# Side-chain swaps in a minibinder against Halomonas FlhE

Target, the flagellar protein FlhE from Halomonas: MYGRRRCRAWPLLLWLVSGMAQAAGSWVERAPSLHVGLVDREAISAPLESHGQSAAGRVIGDVRWRFQLPPGSTVAARLCHPGGCVPLSGQRGMTRALEGLAADVPLRFRFALKAGQAPLSVEGLQVIVNYR

Starting binder, 72 residues: QEEDYFSDAEEEEIWDFIEEMQQELENEEDPELRRLFEEFMRALPQAGENGEEFRRAYEELKRAARRKRRQQ

Predicted complex (target, then binder):
């Protein structure tokens, strides 16, 4: 009895079934209020970073963000990481544009005055980073 | 595509709740409330795909927060 190869690599495919979805989680962080006073230069927030361990080795699925402006105001806003920025519309929202980045990457808000605007303060700077 | 799985009202409620819980946990040690908050935060990314599990975690945390307030 020869040529029987019952120990093939076939059983290894069963290991591809995945328990991988179960590392999901989120972190929330705030940054100090920020004065936006220069028409030719963005104001940049303190970094928004995860604290602790749960985001390490995970990737961003989506990011929720918000900030507050004085009534009737608008601002040009971006959410930035070391590799680039994504534009933000309105005073809160959700973006998937950062999907796949390391979930512990520091984020920063950047704000610029729009044409004709007076200086303003942005308050309540917050993110929720949902990761998997 | 860019559709959010929370309505605007739901999202505002979630934001306010998270901020309230963070303040409460910063002001007073409560290991049970902290554990439930962490479970809620772990369930949050799944709210769109597994809304029932998220809802249970959210409701359990809300009940615990209400019980704590009644003790004060």
């Amino acid at each position: 009895m020869y040529g029987r190869r019952r120990c093939r690599a076939w059983p290894l495919l069963l290991w591809l079934v995945s328990g991988m979805a179960q590392a999901a989680g989120s972190w929330v962080e705030r940054a100090p209020s920020l004065h936006v006073g220069l028409v030719d230069r963005e104001a940049i927030s303190a970094p928004l970073e995860s604290h602790g361990q749960s985001a390490a080795g995970r990737v961003i699925g989506d990011v929720r963000w918000r900030f507050q402006l004085p009534p009737g105001s608008t601002v040009a806003a971006r959410l930035c990481h070391p590799g680039g920025c994504v534009p933000l519309s309105g005073q809160r929202g959700m973006t998937r544009a950062l999907e796949g980045l390391a979930a512990d990457v520091p984020l920063r808000f950047r704000f610029a005055l729009k044409a004709g605007q007076a200086p303003l303060s942005v308050e309540g700077l917050q993110v929720i980073v949902n990761y998997r | 595509q860019e559709e959010d799985y929370f309505s605007d009202a739901e999202e505002e409620e979630i934001w306010d709740f998270i901020e309230e819980m963070q303040q409460e946990l910063e002001n007073e040690e409560d290991p049970e409330l902290r554990r439930l908050f962490e479970e809620f935060m772990r369930a949050l990314p799944q709210a769109g795909e597994n809304g029932e599990e998220f809802r249970r975690a959210y409701e359990e945390l809300k009940r615990a927060a209400r019980r704590k307030r009644r003790q004060q």

The site lies mainly on strands of FlhE. Target R30, R64, R66 and R92 supply positive charge, V28 and I128 offer nonpolar surface, and G25, S26 and N130 lie alongside. The binder meets them with its N-terminal loop and first two helices.

All structures and binding effects here are computed, not measured. Each step applies swaps to the parent, the best design so far. Residues belong to the binder unless assigned to the target.

## 1. D4Y/E19D/E26S

With D4Y/E19D/E26S, the binder's predicted hold on the target loosens sharply. Loop residue D4 gives up its salt bridge to target R64, and F6 leaves that arginine too. In helix 1, S26 cannot replace the E26 bridge to target R30. D19 keeps target R66 and adds target R30 and Q126, apparently without offsetting the losses.

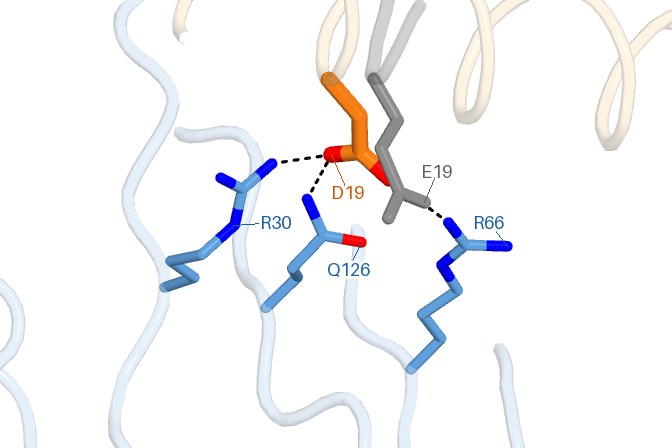
E19D near target R30, R66 and Q126, with the old side chain gray, the new one orange and target residues blue. Dashes in these pictures mark polar contacts in a single prediction; a bond that most other predictions lack is treated as absent in the text.

## 2. D4E/E19N/R42M

Compared with the parent, the binder carrying D4E/E19N/R42M shows a large loss of predicted affinity. E4 still pairs with target R64, but F6 loses contact, as does the D8 backbone with target R92. Neutral N19 hydrogen-bonds to target Q126 but forfeits the salt bridge to target R66, a plausible cost. Position 42, in helix 2, stays peripheral.

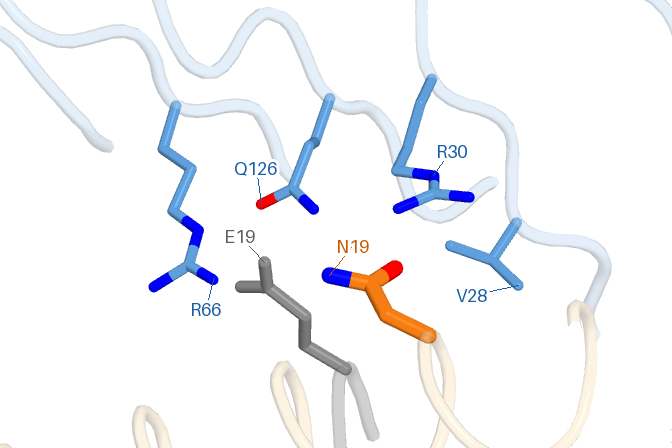
E19N beside target V28, R30, R66 and Q126.

## 3. Q22G/M41Q/R42K

Swap in Q22G/M41Q/R42K and the design is predicted to bind much more weakly. Glycine removes packing against target V28 and may destabilize helix 1. In helix 2, Q41 keeps the backbone hydrogen bonds to target S26 but loses methionine's packing on target S26, W27 and V28. K42 remains marginal, and the E26 salt bridge disappears.

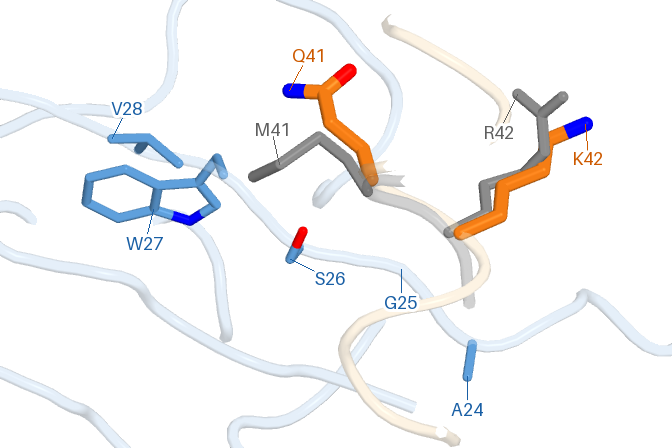
M41Q and R42K beside target A24 through V28.

## 4. E2Q/E12N/L44N

Relative to the parent, E2Q/E12N/L44N is predicted to strongly disfavor complex formation, and no reliable pose emerges. The replaced residues only graze the target: E2 at R96, E12 at R92, and L44 at S26, I128 and N130. These contacts explain little, though a polar asparagine at 44 may unsettle helix 2.

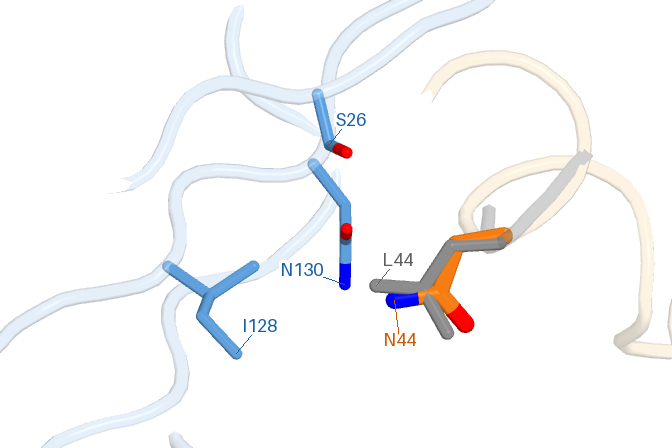
L44N, overlaid on the earlier design's pose, near target S26, I128 and N130.

## 5. D4F/E26S

Applied to the parent, D4F/E26S heavily disfavors modelled binding. F4 rests against target R64 but cannot pair with its charge, and F6 loses contact there. The bridge from position 26 to target R30 also goes. E12 gains salt bridges to target R66 and R92, so ion pairs elsewhere seem a poor substitute.

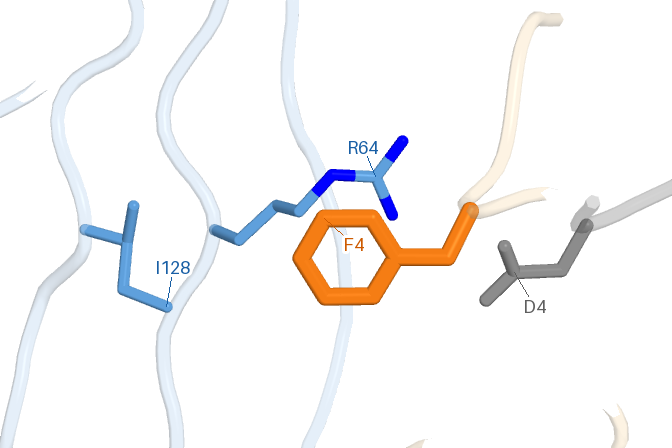
D4F with target R64 and I128, the old binder overlaid on the new pose.

## 6. E3Y/D4P/E26Q

After E3Y/D4P/E26Q, the binder is expected to have far lower affinity than the parent. Y3 and P4 only brush target R64, F6 leaves it, and Q26 finds no lasting partner. E11 also loses its bridge to target R92. Removing acids likely weakens the match to this basic surface.

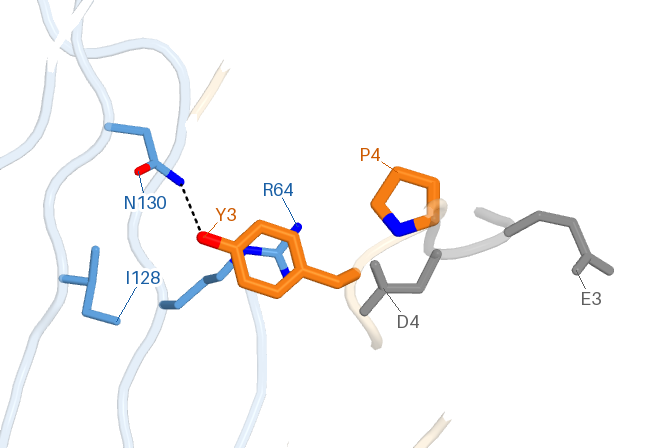
E3Y and D4P with target R64, I128 and N130, the old binder overlaid on the new pose.

## 7. E11D/W15F/E19D

With E11D/W15F/E19D, the predicted hold tightens, and this design becomes the parent. All three swaps lie in helix 1. D11 keeps the bridges to target R64 and R92 and now packs against both. The smaller F15 ring retains target R64, W65, R66, Q126 and I128, losing only V127. D19 bridges target R30 and R66 and hydrogen-bonds to target Q126, while E26 releases target R30.

Shorter side chains may fit this face better. D19 made the same contacts in step 1, however, and no swap can be credited alone.

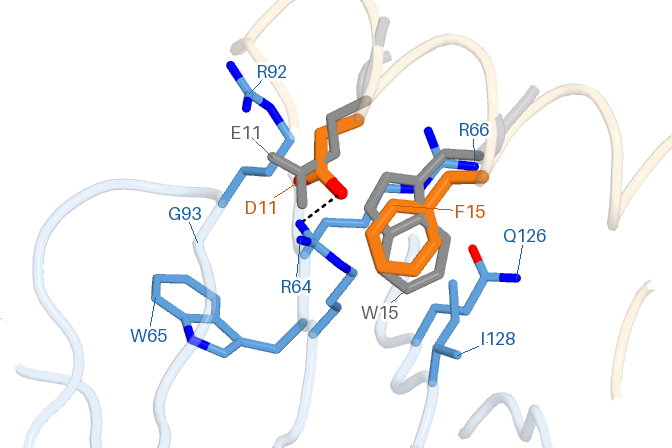
W15F and E11D among target R64, W65, R66, R92, Q126 and I128.

## 8. E3R/F15Y/D19L

Compared with the parent, the binder carrying E3R/F15Y/D19L shows a steep drop in predicted affinity, with no dependable pose. Leucine cannot reproduce the salt bridges of D19, and tyrosine adds a hydroxyl to the closely packed ring at 15. R3 puts positive charge where the loop backbone bonded to target R96. Any of these could contribute.

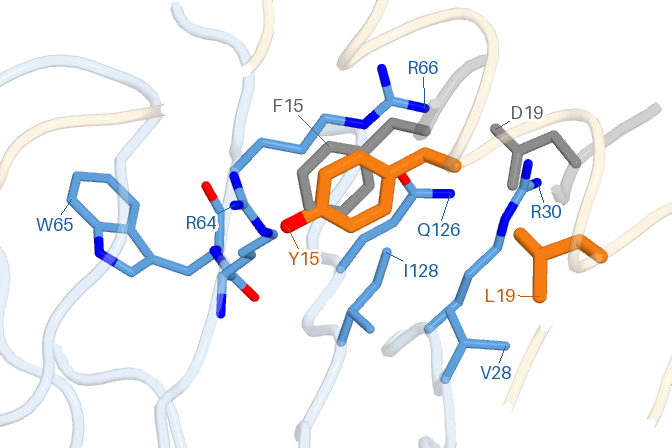
F15Y and D19L near target V28, R30, R64, R66, Q126 and I128.

## 9. F15Y/I18W/M41N

Swap in F15Y/I18W/M41N and the modelled binder ends up far weaker, its placement uncertain. I18, in helix 1, packed on target V28 and I128, where tryptophan may be too bulky. Y15 also enlarges this face, while N41 shortens the side chain lying against target S26, W27 and V28.

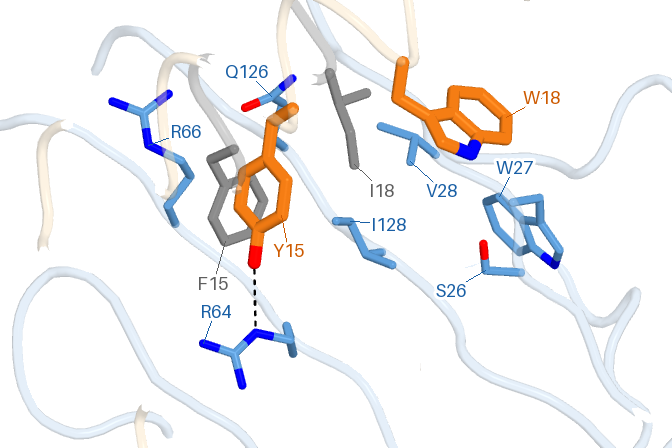
F15Y and I18W near target V28, R64, R66, Q126 and I128.

## 10. A9E/P45A

Relative to the parent, A9E/P45A seems to favor complex formation in the model, and both swaps are carried forward. Position 9, in helix 1, makes no stable contact before or after. In helix 2, A45 keeps target G25 and N130 and trades target S26 for A24, which Q46 now also reaches. M41 loses a backbone hydrogen bond to target S26 and its packing on target W27. Alanine may regularize the helix, although the added charge of E9 could also help.

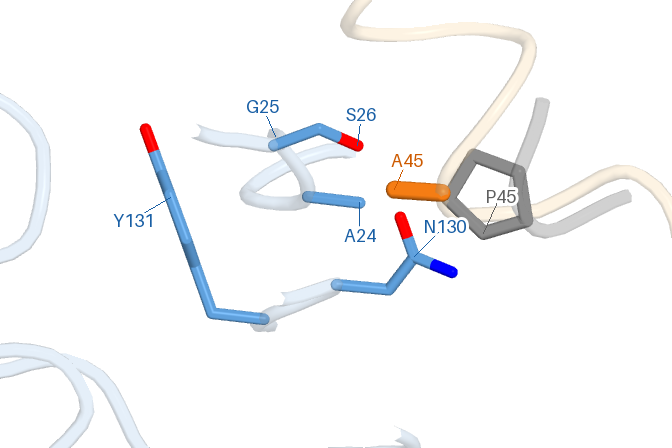
P45A beside target A24, G25, S26, N130 and Y131.

## 11. Q1H/M41K/A64L

Applied to the parent, Q1H/M41K/A64L is about binding-neutral in the prediction and is not kept. Position 1 and helix 3 position 64 stay clear of the target. K41 preserves methionine's backbone hydrogen bond and packing at target S26, probably because lysine has a similarly long nonpolar stem. Binder Q22 loses a hydrogen bond to target R30 at no evident cost.

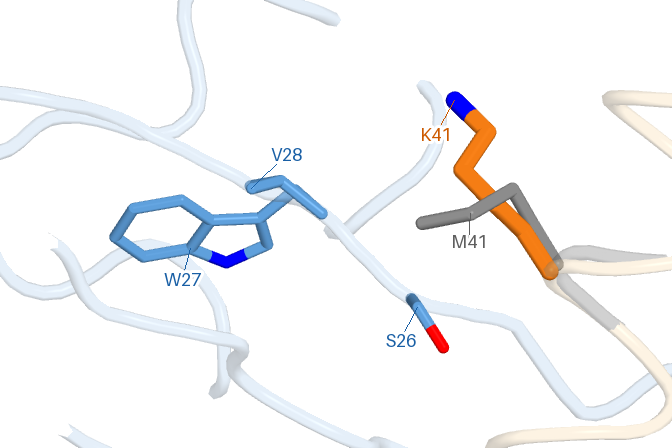
M41K beside target S26, W27 and V28.

## 12. F6L/M41K

After F6L/M41K, predicted affinity is roughly at parity with the parent, which stays in place. L6 packs on target R64 as F6 did, suggesting that this loop position does not require a ring. K41 again holds target S26, while R42 gains target A24 and E2 leaves target T95.

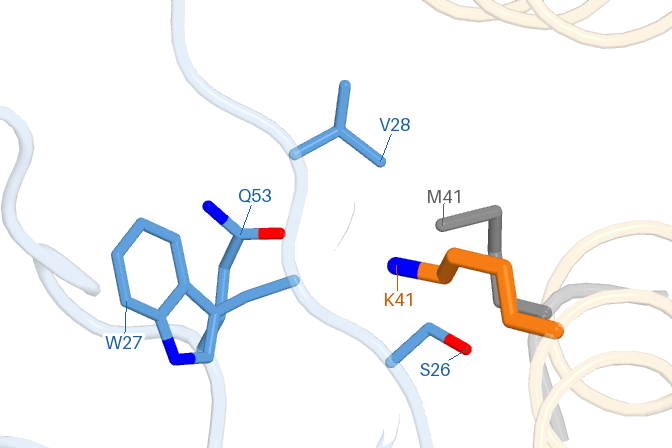
M41K with target S26, W27, V28 and Q53.

## 13. E3D/F6Y/A45L

With E3D/F6Y/A45L, the computed hold loosens greatly, and the pose is unresolved. A45 sat against target A24, G25 and N130, where leucine may not fit. The loop swaps are chemically milder, but they alter residues touching target R96 and R64 and cannot be excluded.

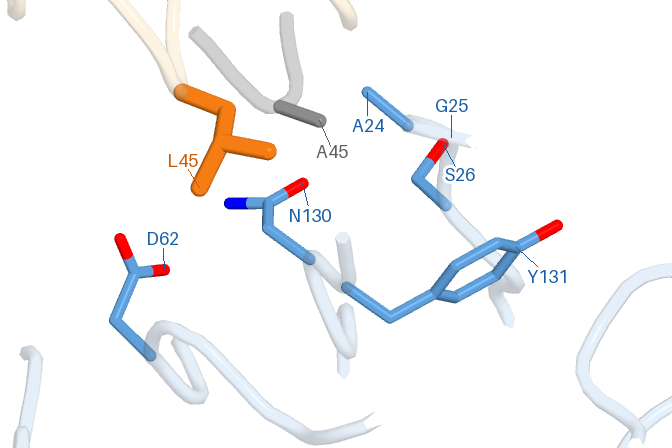
A45L near target A24, G25, S26, N130 and Y131.

## 14. D16N/A45V/Q46I

Compared with the parent, the binder carrying D16N/A45V/Q46I shows a major loss of predicted affinity and no trustworthy pose. N16, in helix 1, lacks the charge that paired with target R66. Valine and isoleucine, both branched near the backbone, may crowd target A24 and G25 or weaken helix 2.

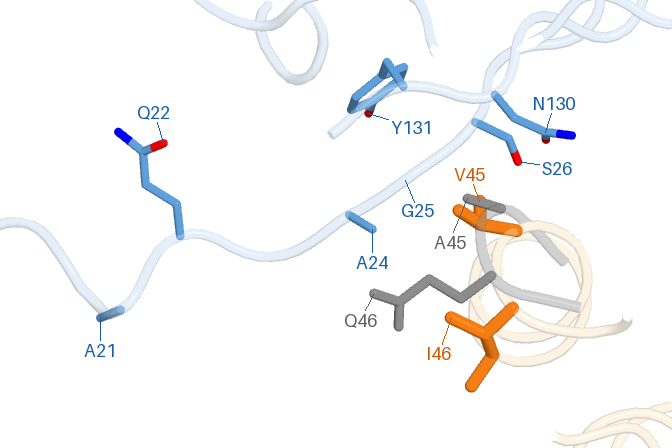
A45V and Q46I near target Q22, A24, G25, S26 and N130.

## 15. E12R/E13Q/M41K

Swap in E12R/E13Q/M41K and the design ends up a stronger predicted binder, becoming the new parent. The contacts do not explain this. In helix 1, R12 abandons salt bridges to target R66 and R92 and only skims R66, while position 13 remains off the interface. K41 keeps target S26, and R42 gains target A24, but both also occurred in the neutral step 12. Reduced repulsion within the acidic helix is one possibility.

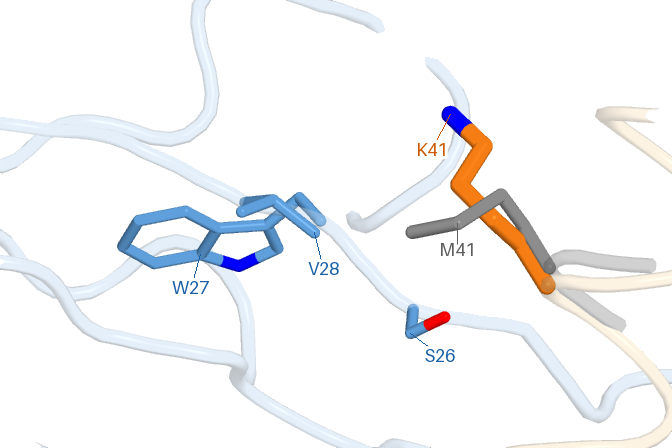
M41K next to target S26, W27 and V28.

## 16. D4Q/R12K/R42Q

Relative to the parent, D4Q/R12K/R42Q appears to strongly disfavor complex formation in the model. Q4 loses the salt bridge to target R64, a likely cost. Q42 keeps target A24 but loses target Q22, and K12 is as marginal as R12.

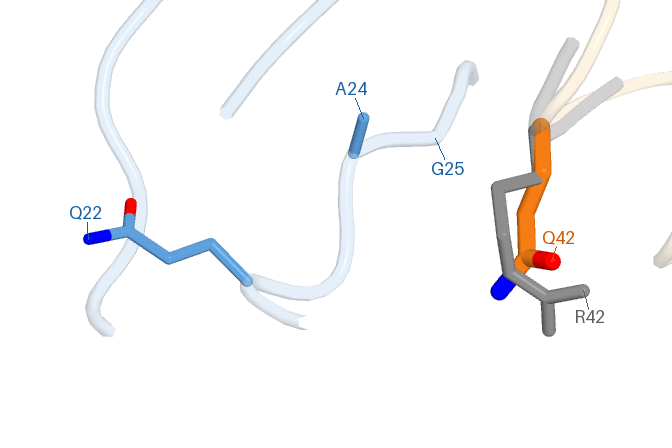
R42Q beside target Q22, A24 and G25.

## 17. R12E/F15L

Applied to the parent, R12E/F15L greatly disfavors predicted binding, and the binder docks differently. E12 bridges target R64, R66 and R92, while L15 loses target W65 and gains target V28. Earlier parents tolerated E12, so losing the flat ring at 15 is the likelier cause, though it is not isolated.

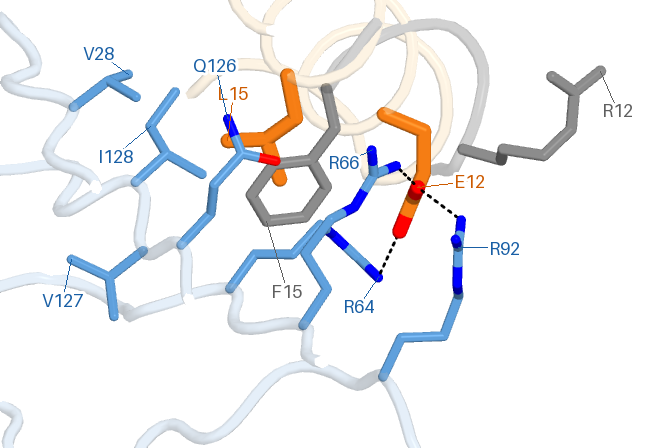
F15L and R12E among target V28, R64, R66, R92, Q126 and I128.

## 18. F6D/F15W/K41L

After F6D/F15W/K41L, expected affinity falls far below the parent's, with no credible pose. D6 replaces a nonpolar contact with target R64, and L41 places a branched side chain by target S26. Tryptophan fitted position 15 in the starting design, but may suit the revised neighbors less well.

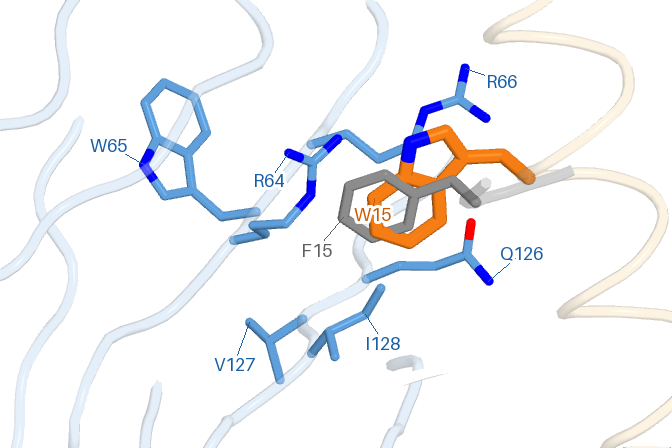
F15W among target R64, W65, R66, Q126, V127 and I128.

## Final design

The best design comes from step 15 and carries A9E/E11D/E12R/E13Q/W15F/E19D/M41K/P45A. Its modelled interface is confident, and it is predicted to bind far better than the start.

Final sequence: QEEDYFSDEEDRQIFDFIDEMQQELENEEDPELRRLFEEFKRALAQAGENGEEFRRAYEELKRAARRKRRQQ

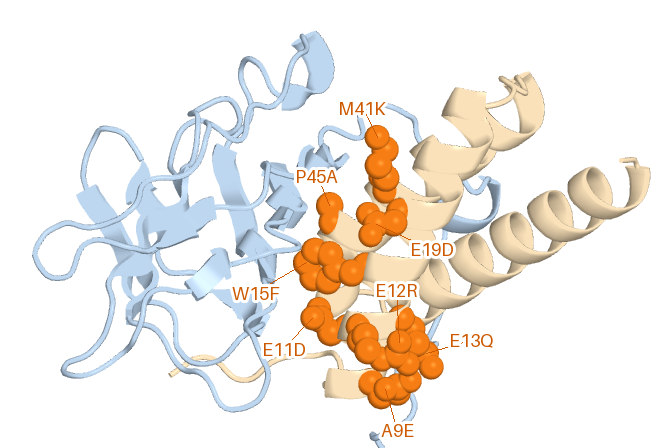
The final complex, with the target pale blue, the binder pale orange and side chains that differ from the start as orange spheres.

## What the predictions favor

Because swaps were always combined, these preferences are inferences. The predictions favor aspartates facing the target's arginines: D4 at R64, D11 at R64 and R92, D16 at R66, and D19 at R30 and R66. More acid is not always better, since the best design drops the salt bridges at position 12.

The nonpolar center is best served by F15 against target R64, W65, R66, Q126 and I128, with I18 on target V28 and I128 and L44 on target I128. In the loop, Y5 and either phenylalanine or leucine at 6 cover target R64. Helix 2 suits a long, unbranched lysine or methionine at 41 by target S26, and a small alanine at 45 by target A24, G25 and N130.

The modelled results argue against replacing D4, even with glutamate, neutralizing positions 16 or 19, putting tyrosine or leucine at 15, and adding bulk at 18 or 45.